Interviewer: An arginine stands out from a helix of our target, a DUF2384 domain-containing protein from Acinetobacter, and a 67-residue minibinder lies against it.

The target is MSPLSQSINQSRVLAKASWKAAEHLGLKPEQFLKILHLECVDMNLSEATLILDPNSKQGEIALIIIRIYKAIYNLNGGDIEWMHHFLNSPNLLTSGIPIEQLESMSGLLSVLKTVESLNSHQNSRITIF

The starting binder is MTEEEFKELSKEKTKEFKEAAKEEMKENGLSKDEAISKVIDELDDEDLIEMFFYDIVEALKEIESEV

Structure prediction before any mutation:
Amino acid sequence: MSPLSQSINQSRVLAKASWKAAEHLGLKPEQFLKILHLECVDMNLSEATLILDPNSKQGEIALIIIRIYKAIYNLNGGDIEWMHHFLNSPNLLTSGIPIEQLESMSGLLSVLKTVESLNSHQNSRITIF
Amino acid sequence: MTEEEFKELSKEKTKEFKEAAKEEMKENGLSKDEAISKVIDELDDEDLIEMFFYDIVEALKEIESEV
């Protein structure tokens, strides 16, 4: 069997995980597919049928969405209401409204850098021997 | 919960996934890829988040290499 069959399982689980991360972030299915630039590619795309190659452009975006979710989750302990408020509120650090910014790579990276920076300050510890 | 605690939870869930895949191969005669695919289809939302929370692509690579 070819290496492509192993790659398809990676692609399926990336799709499932990123879809779930998007749901928890408060993204509607159509918003999630728009962020992936897939909204007009296949009329039947759903959580059950989506596949995302980790090495594709869409796969890269999906990995960033998961990283954003992880960073926000670490900041708030999984408070869904806080996540939704954060994404929907104007933010001076990202220079916009984060949920709207996710639709471009520059906005996506700006949101990612902001939330990971906040996470680093909260989780920074130095072990001194 | 700290990042290290989430990483440990992810490792524990990954181990449960590997055991489930091995059982499918033994009980139902599935190939490695078929067993992994079936177990992926059976993950619920909580398992998916906890198993792949840290680094989903690296976690899956570990599962594929060890099943």
């Amino acid at each position: 069997m070819s290496p492509l069959s192993q790659s398809i399982n990676q692609s399926r689980v990336l799709a499932k995980a990123s879809w779930k991360a998007a749901e928890h972030l408060g993204l509607k299915p159509e918003q999630f597919l728009k962020i992936l630039h897939l909204e007009c590619v296949d009329m039947n795309l759903s959580e059950a049928t989506l596949i995302l190659d980790p090495n594709s452009k869409q796969g890269e975006i999906a990995l960033i969405i998961i990283r954003i979710y992880k960073a926000i989750y670490n900041l708030n302990g999984g408070d869904i209401e806080w996540m939704h408020h954060f994404l929907n509120s104007p933010n001076l650090l990202t220079s916009g409204i984060p949920i709207e910014q996710l639709e471009s790579m520059s906005g996506l990276l700006s949101v990612l850098k902001t939330v990971e920076s906040l996470n680093s300050h909260q989780n920074s510890r130095i072990t001194i021997f | 919960m700290t990042e290290e605690e989430f990483k440990e939870l992810s490792k524990e869930k990954t181990k449960e996934f590997k055991e489930a895949a091995k059982e499918e191969m033994k009980e139902n005669g599935l190939s490695k890829d078929e067993a992994i695919s079936k177990v992926i289809d059976e993950l619920d939302d909580e398992d998916l988040i906890e198993m792949f929370f840290y680094d989903i692509v690296e976690a899956l690579k570990e599962i594929e290499s060890e099943v």

How do they meet?

Designer: Every structure and outcome here is a computed prediction, with no experimental measurement behind it. That arginine, R12, shares a helix with target N9, Q10, V13, K16, A17 and K20, while I66, Y69, K70 and N74 lie on another. We compare each design with the parent, the best so far.

Interviewer: What about binder D33→S and S65→G? D33 has a backbone hydrogen bond with target N9, and S65 has no steady contact.

Designer: The pair is predicted to be neutral, so the parent stays. S33 keeps that bond and touches target M1, suggesting that the bond doesn't require aspartate.

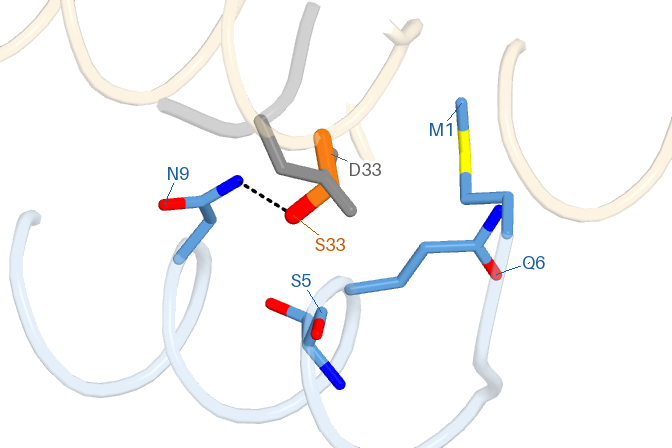
D33→S near target M1, S5, Q6 and N9, with the old side chain gray, the new one orange and target residues blue. Throughout, dashed lines are the polar contacts of just the one model drawn; only those that persist from model to model count as bonds in the text.

Interviewer: S37→F and D41→S change a hydrogen bond partner and a salt bridge partner of target R12.

Designer: This design underperforms in silico, with no reliable placement on the target. Losing both polar partners may leave the arginine poorly accommodated.

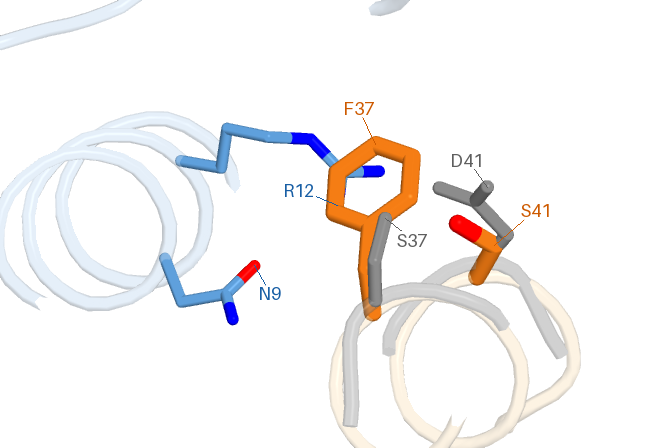
S37→F and D41→S beside target N9 and R12.

Interviewer: And E3→Q with D41→N? Only D41 has a steady contact, its bridge to target R12.

Designer: Predicted affinity is lower, and the binding arrangement is uncertain. Both substitutions remove negative charge, which may matter against a site rich in basic residues.

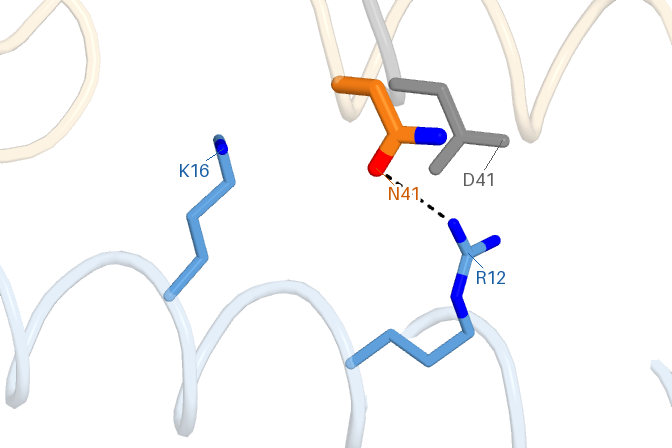
D41→N beside target R12 and K16.

Interviewer: Take F6→Y, D33→V and I36→L. F6 rests against target N74, and the other two meet N9.

Designer: Together they are predicted to be deleterious. No dependable complex emerges, so I can't single out a cause.

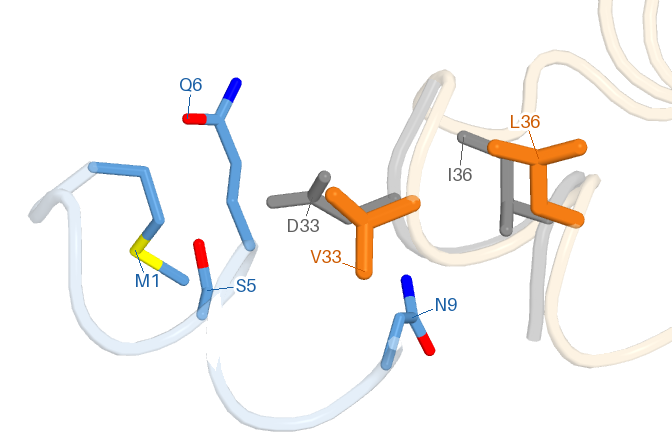
D33→V and I36→L near target M1, S5, Q6 and N9.

Interviewer: What of D41→A, F53→L and V57→A? D41 pairs with target R12, F53 lies against Y69, K70 and Y73, and V57 touches P54.

Designer: The design underperforms in silico and lacks a convincing pose. All three side chains shrink, probably giving up packing as well as charge.

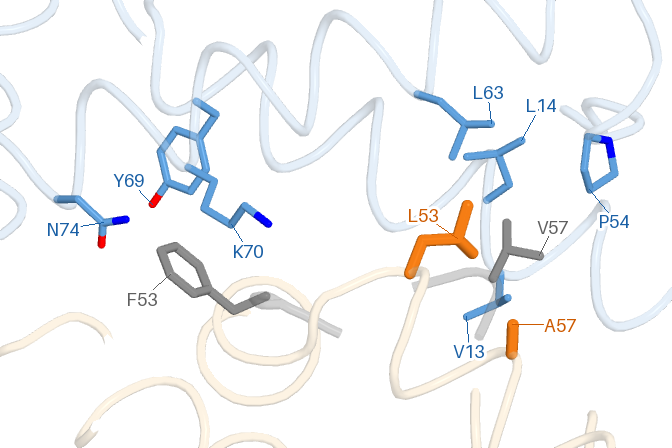
F53→L and V57→A with target V13, L14, P54, L63, Y69, K70 and N74.

Interviewer: I40→Y and L48→V? I40 contacts target N9 and K16, and L48 contacts K16 and A17.

Designer: Predicted affinity drops, and the binder's position is unresolved. Tyrosine may crowd the target helix, or valine may fall short of it.

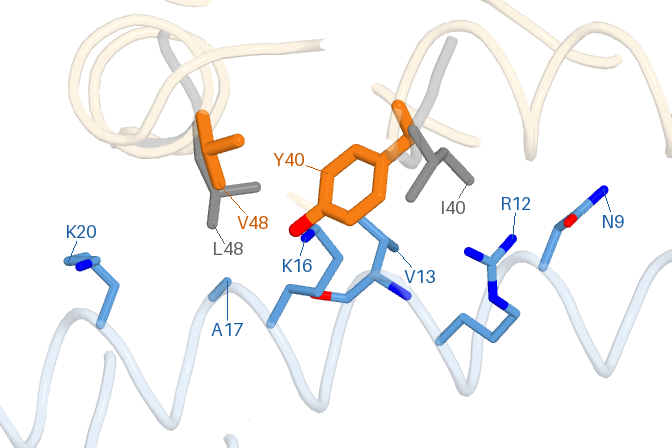
I40→Y and L48→V along target N9, R12, V13, K16, A17 and K20.

Interviewer: D41→W changes target R12's partner again, alongside F52→L at a position without steady contact.

Designer: That is predicted to be deleterious, with no trustworthy pose. A bulky indole plausibly suits the arginine less than a carboxylate does.

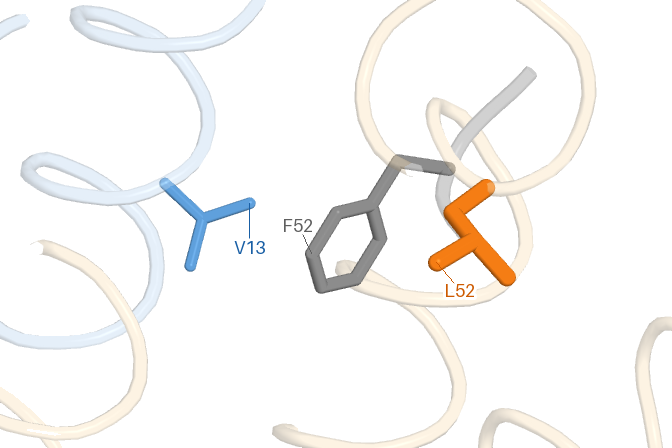
F52→L near target V13.

Interviewer: How about E3→I, D33→E and L60→A? E3 has no stable partner, D33 bonds to target N9, and L60 covers N9, Q10 and V13.

Designer: It underperforms in silico, and its docking is unclear. Alanine could leave V13 uncovered, though the other substitutions may contribute.

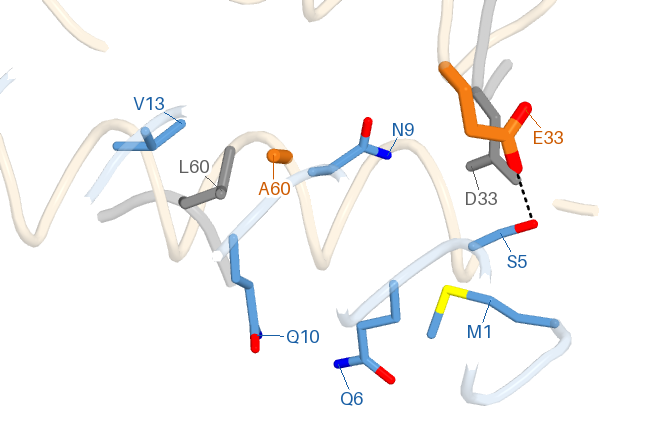
D33→E and L60→A near target M1, S5, Q6, N9, Q10 and V13.

Interviewer: L60→Y alters that same packing, while E64→K replaces a hydrogen bond partner of target Q10.

Designer: Predicted affinity is lower, without a well-defined complex. The ring's bulk or the charge reversal could be responsible.

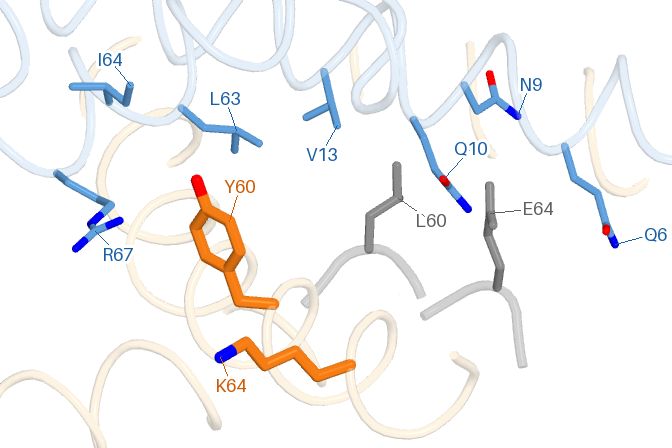
L60→Y and E64→K with target Q6, N9, Q10, V13, L63, I64 and R67.

Interviewer: Consider D33→N, at the backbone bond with target N9, and E46→D, where there is no steady contact.

Designer: This design outperforms in silico and becomes the parent. N33 keeps the bond and D46 still has no regular partner, so the contacts don't explain the gain.

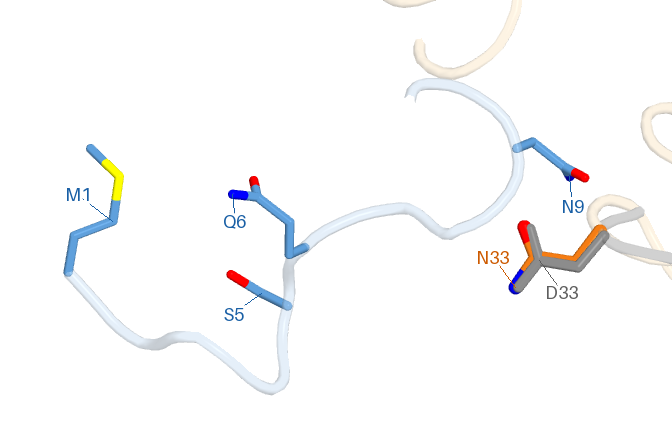
D33→N near target M1, S5, Q6 and N9.

Interviewer: F52→L and V57→I? In this parent, F52 touches target A17, I66 and Y69, and V57 touches L14 and P54.

Designer: They are predicted to be deleterious. The binder shifts: L52 keeps those contacts and adds target A21, while I57 trades its partners for Q10. Binder E64 also loses a hydrogen bond to target S7. The larger residue at 57 may be disturbing the fit.

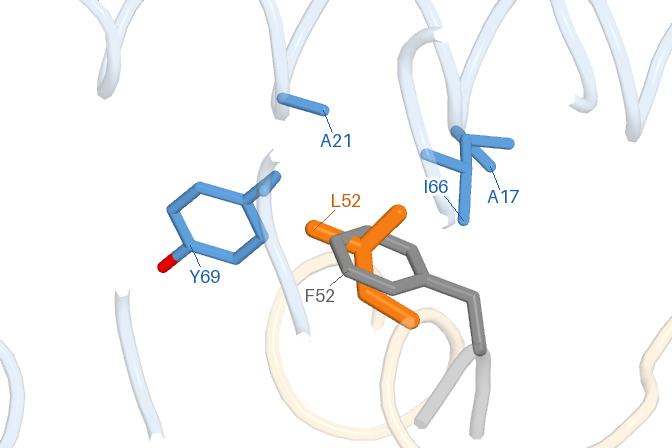
F52→L among target A17, A21, I66 and Y69.

Interviewer: What happens with A20→K and I56→P? Binder A20 has no steady contact, and I56 sits against target V13 and A17.

Designer: Predicted affinity is far higher, and both are carried forward. The new lysine finds no partner, but P56 meets target L63 and the binder repositions. Its M1 gains a backbone hydrogen bond with target N74, its E3 forms a salt bridge with K70, and its F6 leans on K70. Binder V57 leaves target P54. Proline restricts the backbone and may favor this arrangement, although its effect isn't isolated.

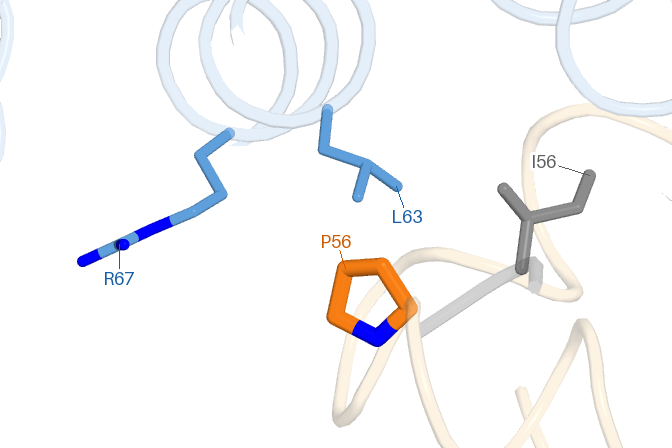
I56→P beside target L63 and R67.

Interviewer: Now I40→W and D41→A. I40 touches target N9, R12 and V13, D41 bridges to R12, and both have backbone bonds with K16.

Designer: The design underperforms badly in silico, with no credible placement. Tryptophan may be too large for this spot, and the lost charge could compound that.

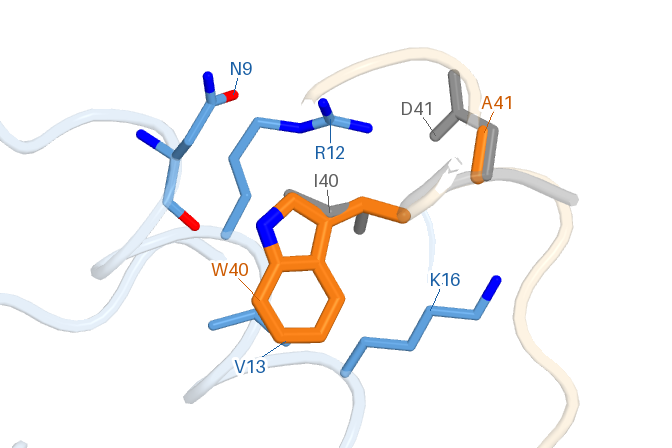
I40→W and D41→A against target N9, R12, V13 and K16.

Interviewer: And binder K13→W with E19→A, where neither old residue steadily touches the target?

Designer: Predicted affinity is far lower. Neither new residue makes steady contact, yet binder I40 and D41 lose their backbone bonds with target K16. The effect seems indirect, perhaps through the binder's own fold.

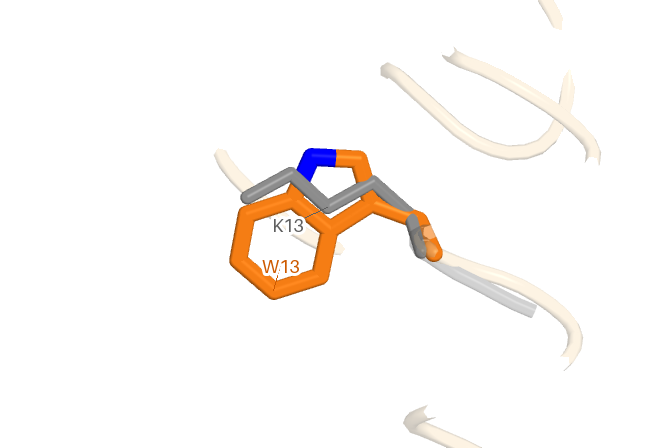
The binder substitution K13→W.

Interviewer: I40→V and D41→S return to the pair contacting target N9, R12, V13 and K16.

Designer: They are predicted to be neutral, and the parent stands. V40 contacts V13 and K16, while S41 only grazes K16. Binder N33 gains a hydrogen bond to target N9, which may compensate. The R12 salt bridge therefore looks dispensable in this setting.

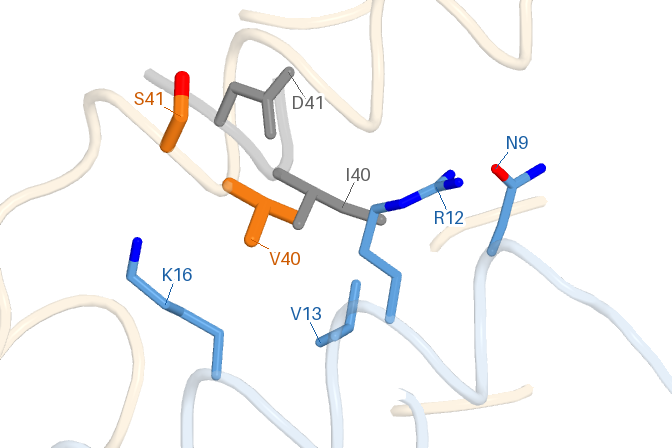
I40→V and D41→S against target N9, R12, V13 and K16.

Interviewer: What about I49→L, F52→L and I63→M? I49 touches target K20, A21 and Y69; F52 touches V13, A17, L63 and I66; I63 touches N9, Q10 and V13.

Designer: This one outperforms in silico and is the new parent. L49 additionally reaches target A17 and I66, L52 settles against L14, A17 and I66, and M63 keeps its predecessor's partners. The leucines may fit better between the target's helices. Since F52→L also appears in weaker designs, context probably matters.

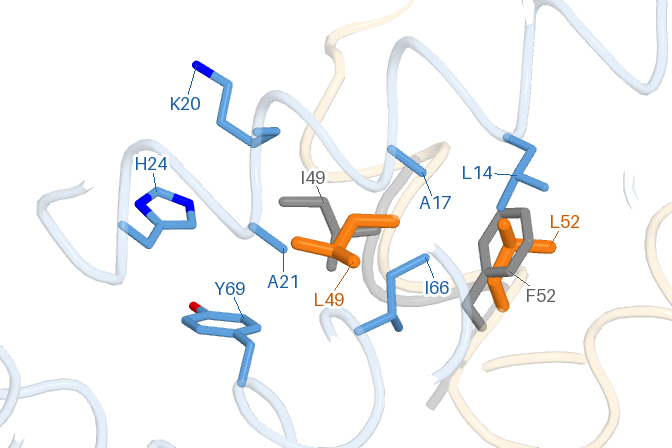
I49→L and F52→L with target L14, A17, K20, A21, H24, I66 and Y69.

Interviewer: Then N33→Q and L52→H? N33 hydrogen-bonds to target N9, and L52 occupies the L14, A17 and I66 patch.

Designer: The pair is predicted to be strongly deleterious. Q33 still bonds to N9, but H52 leaves L14 and I66, bonding to A17's backbone and touching A21 and Y69. The pose moves, and binder M1 loses its bond with target N74. A polar ring probably suits that greasy patch poorly.

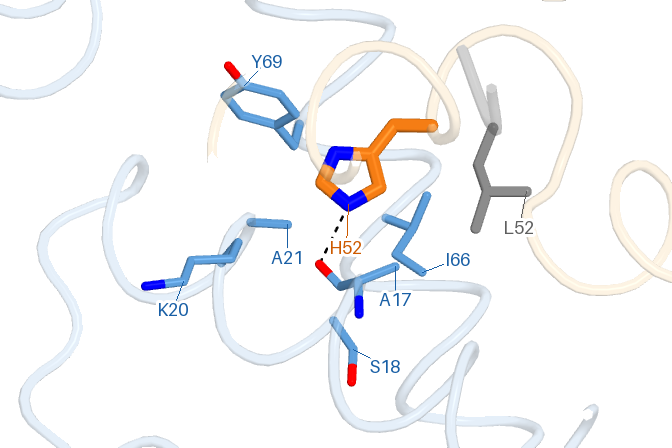
L52→H with target A17, S18, K20, A21, I66 and Y69.

Interviewer: How does K13→W fare with D55→N? Neither binder position has a steady contact.

Designer: Predicted affinity is about unchanged, and neither gains a contact, so the parent remains. This casts suspicion on E19→A for the earlier drop, though the parents differ.

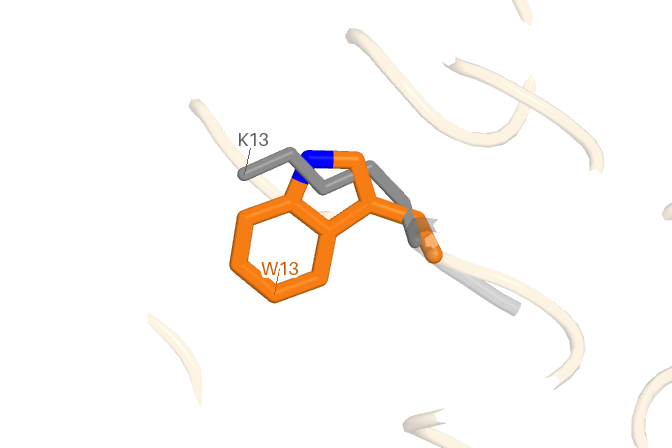
K13→W on the binder.

Interviewer: Which design is best overall?

Designer: The one combining A20→K, D33→N, E46→D, I49→L, F52→L, I56→P and I63→M. It far outperforms the start in silico, with a confidently modelled interface.

Its sequence is MTEEEFKELSKEKTKEFKEKAKEEMKENGLSKNEAISKVIDELDDDDLLEMLFYDPVEALKEMESEV

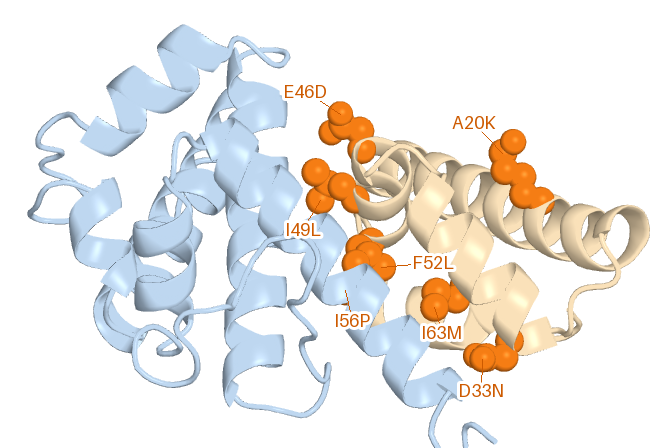
The final complex, with the target pale blue, the binder pale orange and side chains that differ from the start as orange spheres.

Interviewer: So what does this target want from a binder?

Designer: The predictions favor a nonpolar center of moderately sized side chains. Binder I40, L48, L60 and M63 cover target V13, L49 and L52 meet A17 and I66, and P56 touches L63. Aromatic F6 and F53 lie against target K70.

Around that center, they favor acidic and polar partners: binder E3 for target K70, D45 for K16, D46 for H24, S37 and D41 for R12, and N33 and E64 for N9. D41 can give way to serine when position 40 is valine.

They disfavor designs with large aromatics at 37, 40, 41 or 60, histidine at 52, or lysine at 64, although each of those comes with other substitutions, so the individual blame is an inference.